The target was a carboxypeptidase regulatory-like domain-containing protein from a Gammaproteobacteria bacterium, and the sequence used may represent a single domain of it. The site was a surface of beta strands and adjoining loops, where charged and polar side chains lay among small hydrophobic ones.

Target sequence: MFKRFLLIISLISIPSYAQELTSDITGTVSNTAGNNVSNARVVLTYEPTNSETVRVTGANGRFSFGGLKPGGPYTVSVSSADFNSEEVSNVNLVVGDTTRLNFILGSIDEVLLLLREQNV

The binder was a nanobody (VHH) of 122 residues, starting as: QVQLQESGGGLVQAGGSLRLSCAASGTIFSLYRMGWYRQAPGKEREFVATITNFGNTFYADSVKGRFTISRDNAKNTVYLQMNSLKPEDTAVYYCAVRVLSEDDPYSVTAYWGQGTQVTVSS

Predicted starting complex, target first:
Amino acid sequence: MFKRFLLIISLISIPSYAQELTSDITGTVSNTAGNNVSNARVVLTYEPTNSETVRVTGANGRFSFGGLKPGGPYTVSVSSADFNSEEVSNVNLVVGDTTRLNFILGSIDEVLLLLREQNV
Amino acid sequence: QVQLQESGGGLVQAGGSLRLSCAASGTIFSLYRMGWYRQAPGKEREFVATITNFGNTFYADSVKGRFTISRDNAKNTVYLQMNSLKPEDTAVYYCAVRVLSEDDPYSVTAYWGQGTQVTVSS
Repeated sequence: MFKRFLLIISLISIPSYAQELTSDITGTVSNTAGNNVSNARVVLTYEPTNSETVRVTGANGRFSFGGLKPGGPYTVSVSSADFNSEEVSNVNLVVGDTTRLNFILGSIDEVLLLLREQNV
Repeated sequence: QVQLQESGGGLVQAGGSLRLSCAASGTIFSLYRMGWYRQAPGKEREFVATITNFGNTFYADSVKGRFTISRDNAKNTVYLQMNSLKPEDTAVYYCAVRVLSEDDPYSVTAYWGQGTQVTVSS
């Protein structure tokens, strides 16, 4: 039986300058033809605690994560129905900075073609 | 649905080693992040180690340099090699897999095994 304590975390002890102590990640998801990839799932993982947040790209192919804890490492993973998955690991955030990550996804057919070319 | 079964736990002396295994069924194992978590009596479940579907590994600070996570996608199995064990490593160890939800595009679903007990005596 787990006790559910709402621990009163003393957030009051942090001065107003704590609002300046976060970082952002932004970026785009596109394909090799240069088109935006909509409905891509972008998963951000803060690896020290293994916590995750998910964003979904719209028609503009953009995603954004705000108010992030500086440091890391973070991993950003992108997946979609029509294209290969991609991942960027060991992302370390600088306080007050915006890290930009732009993903270019190859089609599944392009990956199969490359594999055939390697098996000569 | 996804089912996970841990094995390899037991009683070991401090400084010793154990290797945990987690066999998965009901999913395409190679597509998903796998992880190990632990829960000591009276404490919340805590993160131990994870391995991405691309093979990148990450560890909680308390186990870095002592524990190694690995996966064998052909066997649908993830491993945790635990070296230099300490009494504070005593816990039930859980395997987990994270699956992107098909019904909610903004969520990730975790499936958990039943756990395996690790006891480290001093």

All structures and binding effects described here came from computation, not from measurement. Residues are numbered sequentially along each chain, without an antibody numbering scheme.

In the starting model, the binder's CDR2 loop lay against target Ser85, Glu86, Glu87 and Ser89, while CDR3 reached target Arg41, Asn50, Glu52 and Val56. CDR1 met target Thr45 and Glu47, and the framework also touched target Asn50. Each round edited the best design so far, called the working design, and was judged against it.

## Round 1: Thr52Lys

Binder Thr52, in CDR2, hydrogen-bonded to target Glu87 and rested against it. Changing it to lysine gave a far poorer predicted binder, with no reliable pose. Although lysine can pair with glutamate, its long side chain probably did not fit where the short threonine had.

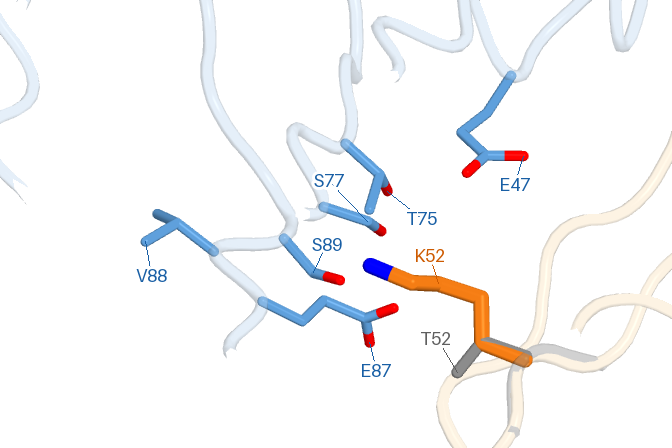
Thr52Lys laid onto the earlier pose, with the old side chain gray, the new one orange and target residues, including Glu47, Glu87 and Ser89, blue. The close-ups each come from a single predicted structure, whose polar contacts are dashed; the text goes by what most predictions agree on, which may be fewer bonds.

## Round 2: Phe54Val

The ring of binder Phe54, also in CDR2, lay across target Ser85, Glu86 and Glu87. With valine there, the design ranked worse and was dropped. The complex could not be modelled with confidence, but valine plausibly covered too little of this stretch.

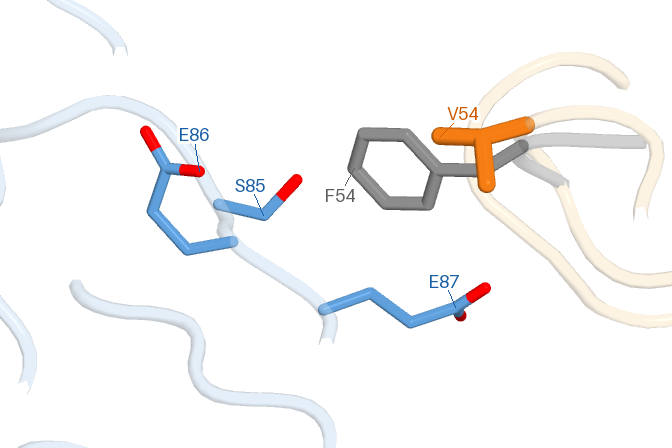
Phe54Val beside target Ser85, Glu86 and Glu87.

## Round 3: Thr52Ile/Arg98Glu

This pair replaced binder Thr52, the partner of target Glu87, and CDR3 Arg98, which hydrogen-bonded to target Asn50 and formed a salt bridge with target Glu52. It was predicted to destabilize the complex greatly, and no dependable pose emerged. Isoleucine lacks a hydroxyl, and the new glutamate would have faced a like charge, so either edit could have been responsible.

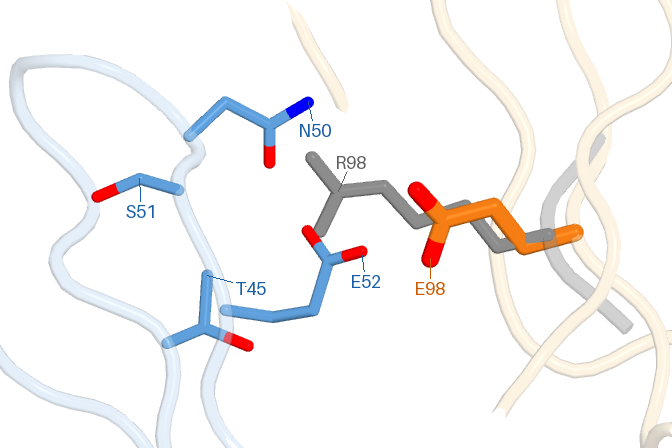
Arg98Glu laid onto the earlier pose, near target Thr45, Asn50 and Glu52.

## Round 4: Leu31Val

Binder Leu31, in CDR1, had no consistent contact with the target. Shortening it to valine was predicted to boost binding, and the variant became the working design.

Valine made no consistent contact either. Binder Tyr32 now leaned on target Val43, while binder Phe58 left target Pro73 and binder Arg98 lost its bond to the backbone of target Asn50. The benefit may have come indirectly, from how the loop settled.

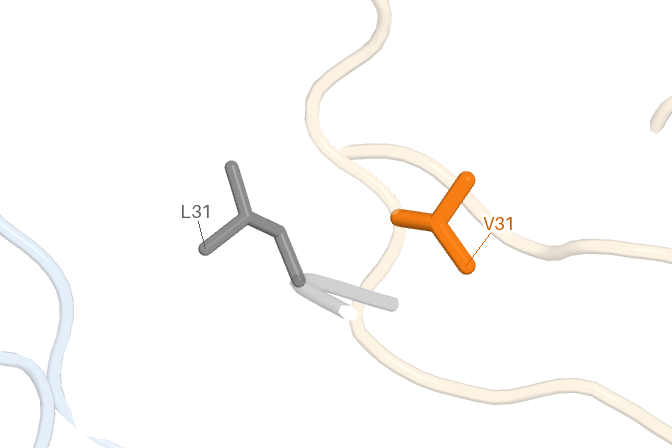
Leu31Val, with the old binder laid onto the new pose and no target residue close enough to draw.

## Round 5: Ser30Gly

The neighboring CDR1 residue, Ser30, likewise lacked a regular target partner. The glycine variant outperformed the working design in silico and was carried forward. Gly30 only grazed target Ser79 and Ser85, so glycine's backbone freedom seemed a likelier explanation than direct contact.

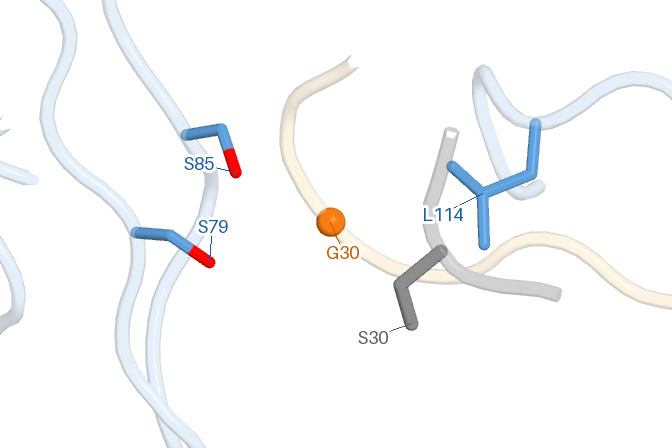
Ser30Gly near target Ser79, Ser85 and Leu114, with the old binder laid onto the new pose.

## Round 6: Thr52Val

Binder Thr52, still hydrogen-bonded to target Glu87, was exchanged for valine, which has nearly the same shape but a methyl in place of the hydroxyl. The design ranked far worse and had no trustworthy pose. Since size hardly changed, this pointed to the hydroxyl, which lysine and isoleucine had also removed.

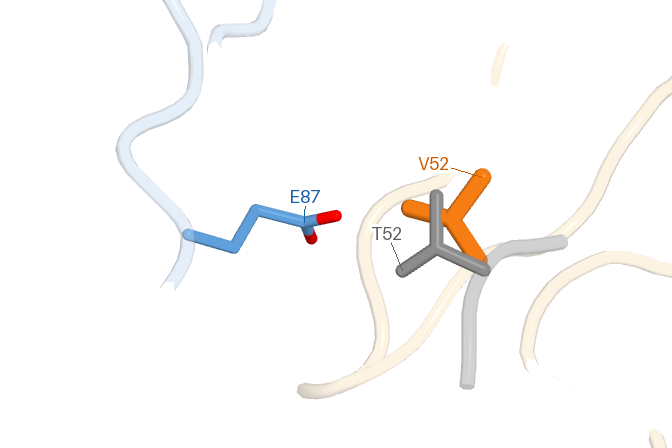
Thr52Val laid onto the earlier pose, beside target Glu87.

## Round 7: Tyr32Glu/Ser107Phe

By now CDR1 Tyr32 had no persistent target contact, and CDR3 Ser107 just brushed target Arg41 and Val54. Editing both was predicted to diminish binding.

The pose shifted, with Phe107 skimming target Arg41 and Glu32 lying close to target Glu87. Repulsion between the glutamates may have outweighed hydrogen bonds gained elsewhere to target Thr45, Asn50 and Ser89, though neither edit was tested alone.

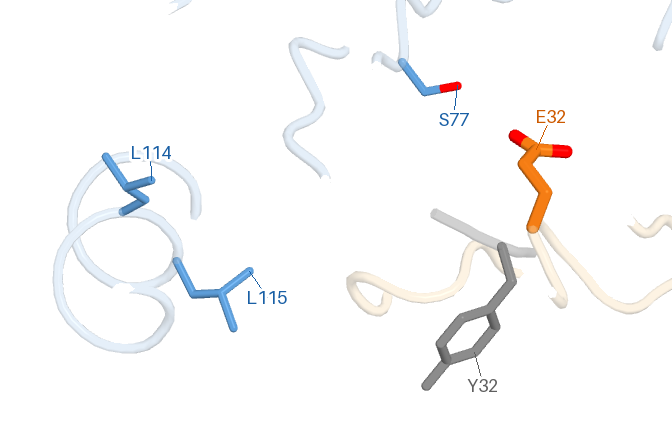
Tyr32Glu with target Ser77, Leu114 and Leu115.

## Round 8: Phe29Ser/Ser107Gly

Two lightly engaged binder residues were made smaller: CDR1 Phe29, which grazed target Leu112, and Ser107, near target Arg41 and Val54. Predicted binding was essentially unchanged, and the edits were not kept. Ser29 had no lasting contact, Gly107 brushed target Arg41, and binder Asn56 gained a hydrogen bond to target Ser89. The faint contacts that disappeared were apparently dispensable or offset.

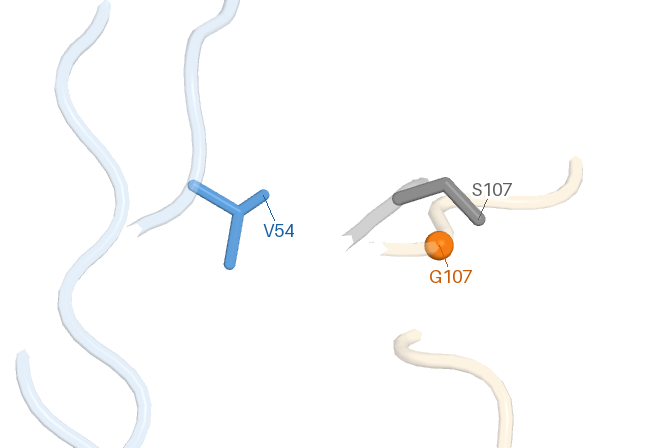
Ser107Gly beside target Val54.

## Round 9: Tyr32Ser

Binder Tyr32, without a regular partner on the target, was next changed alone, to serine. The result was a far poorer predicted binder that could not be placed reliably. Direct contacts did not explain this; the aromatic ring may have supported the binder's own loops.

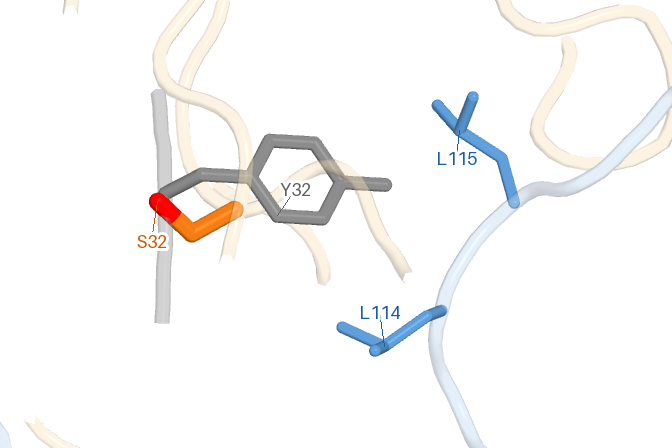
Tyr32Ser laid onto the earlier pose, near target Leu114 and Leu115.

## Round 10: Phe29Ile

Isoleucine replaced binder Phe29, whose only contact was a glancing one with target Leu112. This variant underperformed badly in silico and yielded no convincing pose. Loss of the ring was an insufficient explanation, because serine had been tolerated alongside Ser107Gly. Perhaps isoleucine's branching near the backbone distorted CDR1.

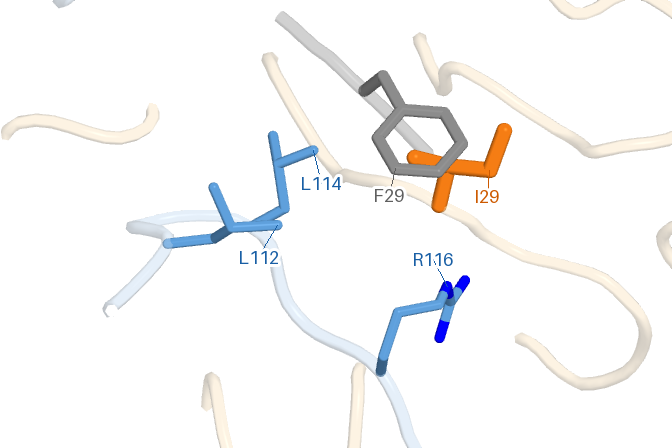
Phe29Ile laid onto the earlier pose, with target Leu112, Leu114 and Arg116.

## Round 11: Gly26Ser/Val31Tyr

Both edits fell in CDR1, where Gly26 had no stable target contact and Val31 had by now settled against target Ser77 and Ser79. Together they ranked worse.

The binder shifted, gaining contacts with target Pro73 and Ser89, but neither new residue engaged the target consistently. Tyrosine may have been too bulky for valine's place, although losing the glycine could also have mattered.

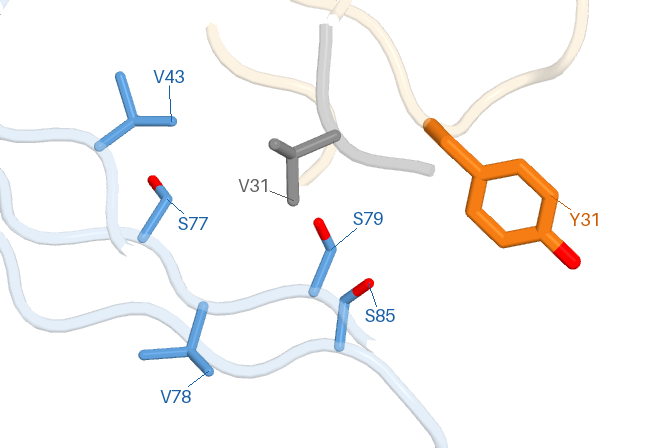
Val31Tyr with target Val43, Ser77, Ser79 and Ser85.

## Round 12: Phe54Ser

Binder Phe54, spanning target Ser85 through Glu87, became a small polar serine. The edit was predicted to diminish binding sharply. Ser54 touched and hydrogen-bonded to target Glu87, and binder Asn56 bonded to target Ser89, but the packing against target Ser85 and Glu86 was gone. As with valine, the likely loss was the ring's broad surface.

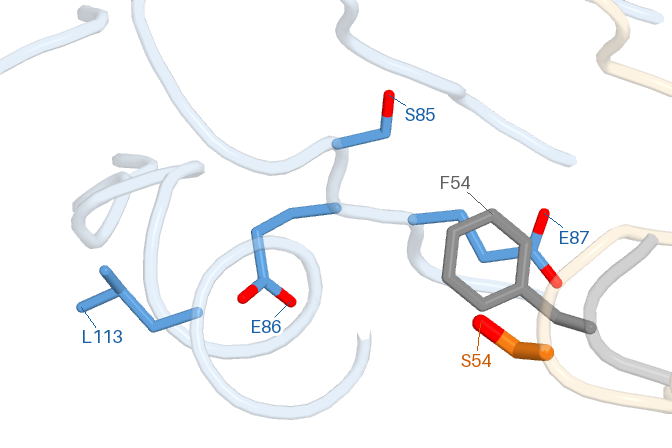
Phe54Ser beside target Ser85, Glu86 and Glu87.

## Round 13: Pro105Leu/Ser107Ala

In CDR3, Pro105 hydrogen-bonded through its backbone to target Arg41, and Ser107 lightly touched target Arg41 and Val54. The double edit was predicted to stabilize the complex and joined the working design.

Leu105 kept the backbone bond and also packed against target Arg41, while Ala107 retained serine's faint contacts. Leucine suits the hydrocarbon stem of arginine, which offered a plausible reason, but the two edits were not separated.

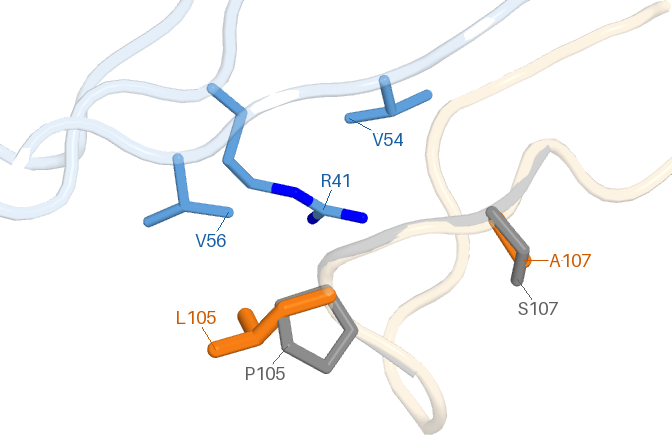
Pro105Leu/Ser107Ala with target Arg41, Val54 and Val56.

## Round 14: Val31Ala/Tyr106Trp

This round shrank binder Val31, seated on target Ser77 and Ser79, and enlarged CDR3 Tyr106, which lay on target Val56. The variant was a poorer predicted binder.

Trp106 reached target Arg55 as well as Val56, and CDR1 gained hydrogen bonds to target Thr45 and Glu52. However, Ala31 lost valine's contacts, binder Leu100 left target Val43 and Val54, and binder Asp104 lost its backbone bond to target Arg41. Those losses presumably outweighed the gains.

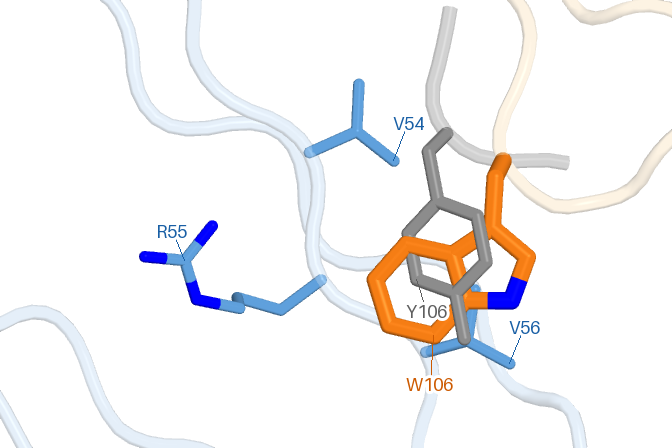
Tyr106Trp beside target Val54, Arg55 and Val56.

## Round 15: Arg98Lys/Ser101Thr

Two conservative CDR3 edits replaced Arg98, salt-bridged to target Glu52, and Ser101, whose backbone bonded to target Arg41. The design ranked about level and was not adopted.

Both interactions survived. Lys98 added a bond to the backbone of target Asn50, and binder Glu102 formed a salt bridge with target Arg41. Meanwhile, binder Asp104 and Leu105 lost their backbone bonds to that arginine, and binder Leu100 left target Val54. The changes seemed to cancel.

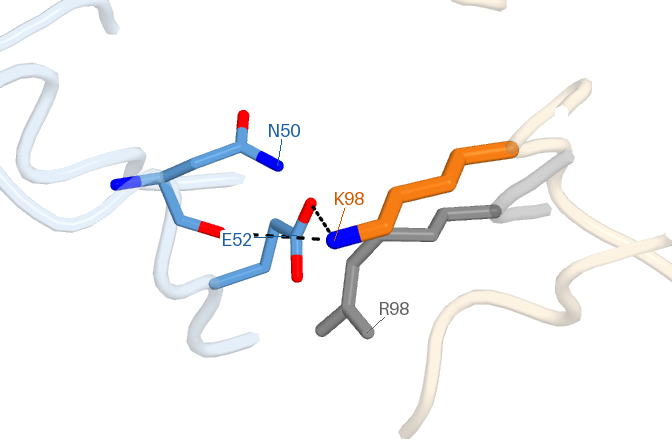
Arg98Lys with target Asn50 and Glu52.

## Round 16: Asp104Leu

Binder Asp104, in CDR3, held target Arg41 through a backbone hydrogen bond. With leucine substituted, the design underperformed in silico. Leu104 made only marginal contact with the arginine, and the bond was gone. Aspartate may have helped shape the loop, or its charge may have favored the nearby arginine.

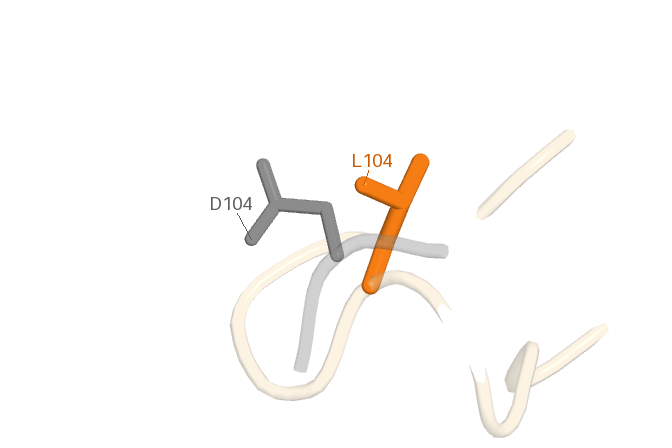
Asp104Leu, with no target residue near enough to be drawn.

## Round 17: Thr50Asn

Binder Thr50, in CDR2, made slight contact with target Glu47 and Asn50. Asparagine in its place was predicted to destabilize the complex.

The new side chain hydrogen-bonded to the target's Asn50, and contacts appeared elsewhere with target Glu52, Val54 and Val56. Yet binder Val31 came off target Ser77 and Ser79, and binder Leu100 off target Val43, suggesting that the new bond came at the expense of more useful packing.

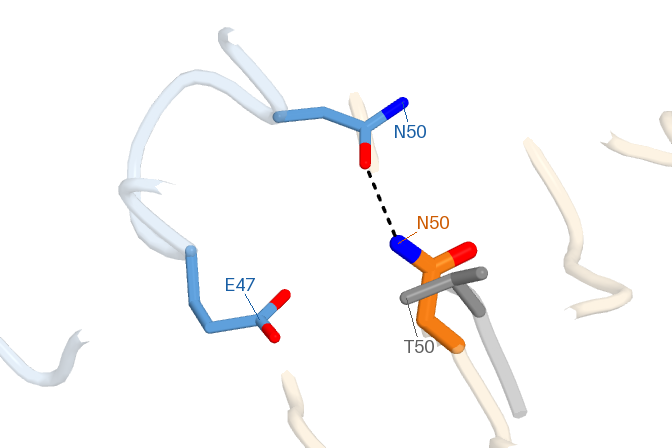
Binder edit Thr50Asn beside target Glu47 and Asn50.

## Round 18: Phe58Leu

Binder Phe58, in CDR2, rested against target Glu47. Replacing it with leucine kept the position hydrophobic but removed the ring. The variant ranked far worse and gave no credible pose, which suggested that the flat aromatic surface mattered beyond hydrophobicity alone.

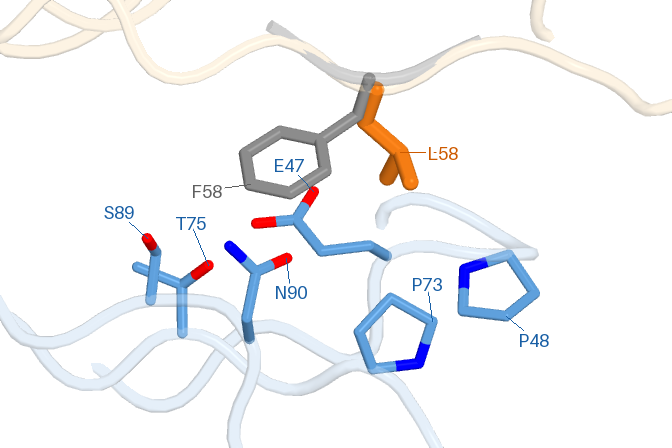
Phe58Leu laid onto the earlier pose, near target Glu47, Pro48, Pro73 and Ser89.

## The resulting design

The best design was the one from round 13, carrying Ser30Gly/Leu31Val/Pro105Leu/Ser107Ala. It was a far better predicted binder than the start, although its interface was modelled with only moderate confidence.

Its sequence was: QVQLQESGGGLVQAGGSLRLSCAASGTIFGVYRMGWYRQAPGKEREFVATITNFGNTFYADSVKGRFTISRDNAKNTVYLQMNSLKPEDTAVYYCAVRVLSEDDLYAVTAYWGQGTQVTVSS

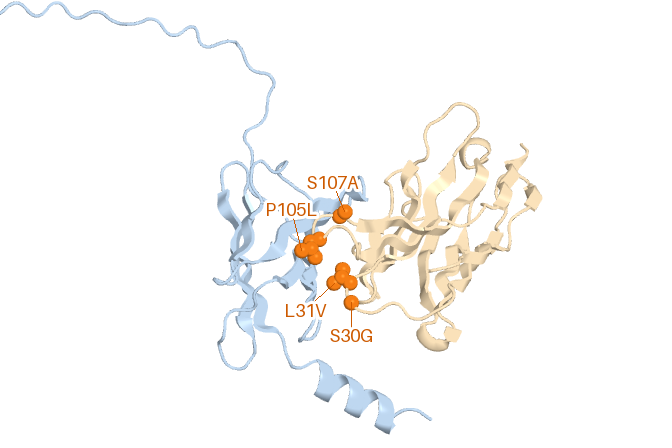
The whole final complex, with the target pale blue, the binder pale orange and the side chains that differ from the start as orange spheres.

## What the predictions favored

The predictions favored leaving the binder's CDR2 intact: a small hydroxyl-bearing threonine at 52 for target Glu87, an aromatic ring at 54 across target Ser85 to Glu87, and another at 58 against target Glu47. At binder position 98, a positive charge suited target Glu52, with lysine tolerated in a paired edit. Binder Arg33, Tyr37, Phe47 and Asn56 also carried the interface, around target Glu47, Asn50 and Glu87, but were never varied.

The predicted gains came in CDR1 and CDR3. In CDR1, glycine was favored at 30 and a compact valine at 31, facing target Ser77 and Ser79. In CDR3, the preferred arrangement combined Leu105 with Ala107, offered target Arg41 backbone hydrogen bonds from positions 101, 104 and 105, and laid Leu100 and Tyr106 over the target's valines.

The predictions argued against removing the binder's rings at 32, 54 and 58, its hydroxyl at 52 or its aspartate at 104, and against isoleucine at 29 or asparagine at 50. Paired edits gave weaker grounds for avoiding acidic side chains near target Glu52 and Glu87. An added hydrogen bond was not favored when it cost established packing.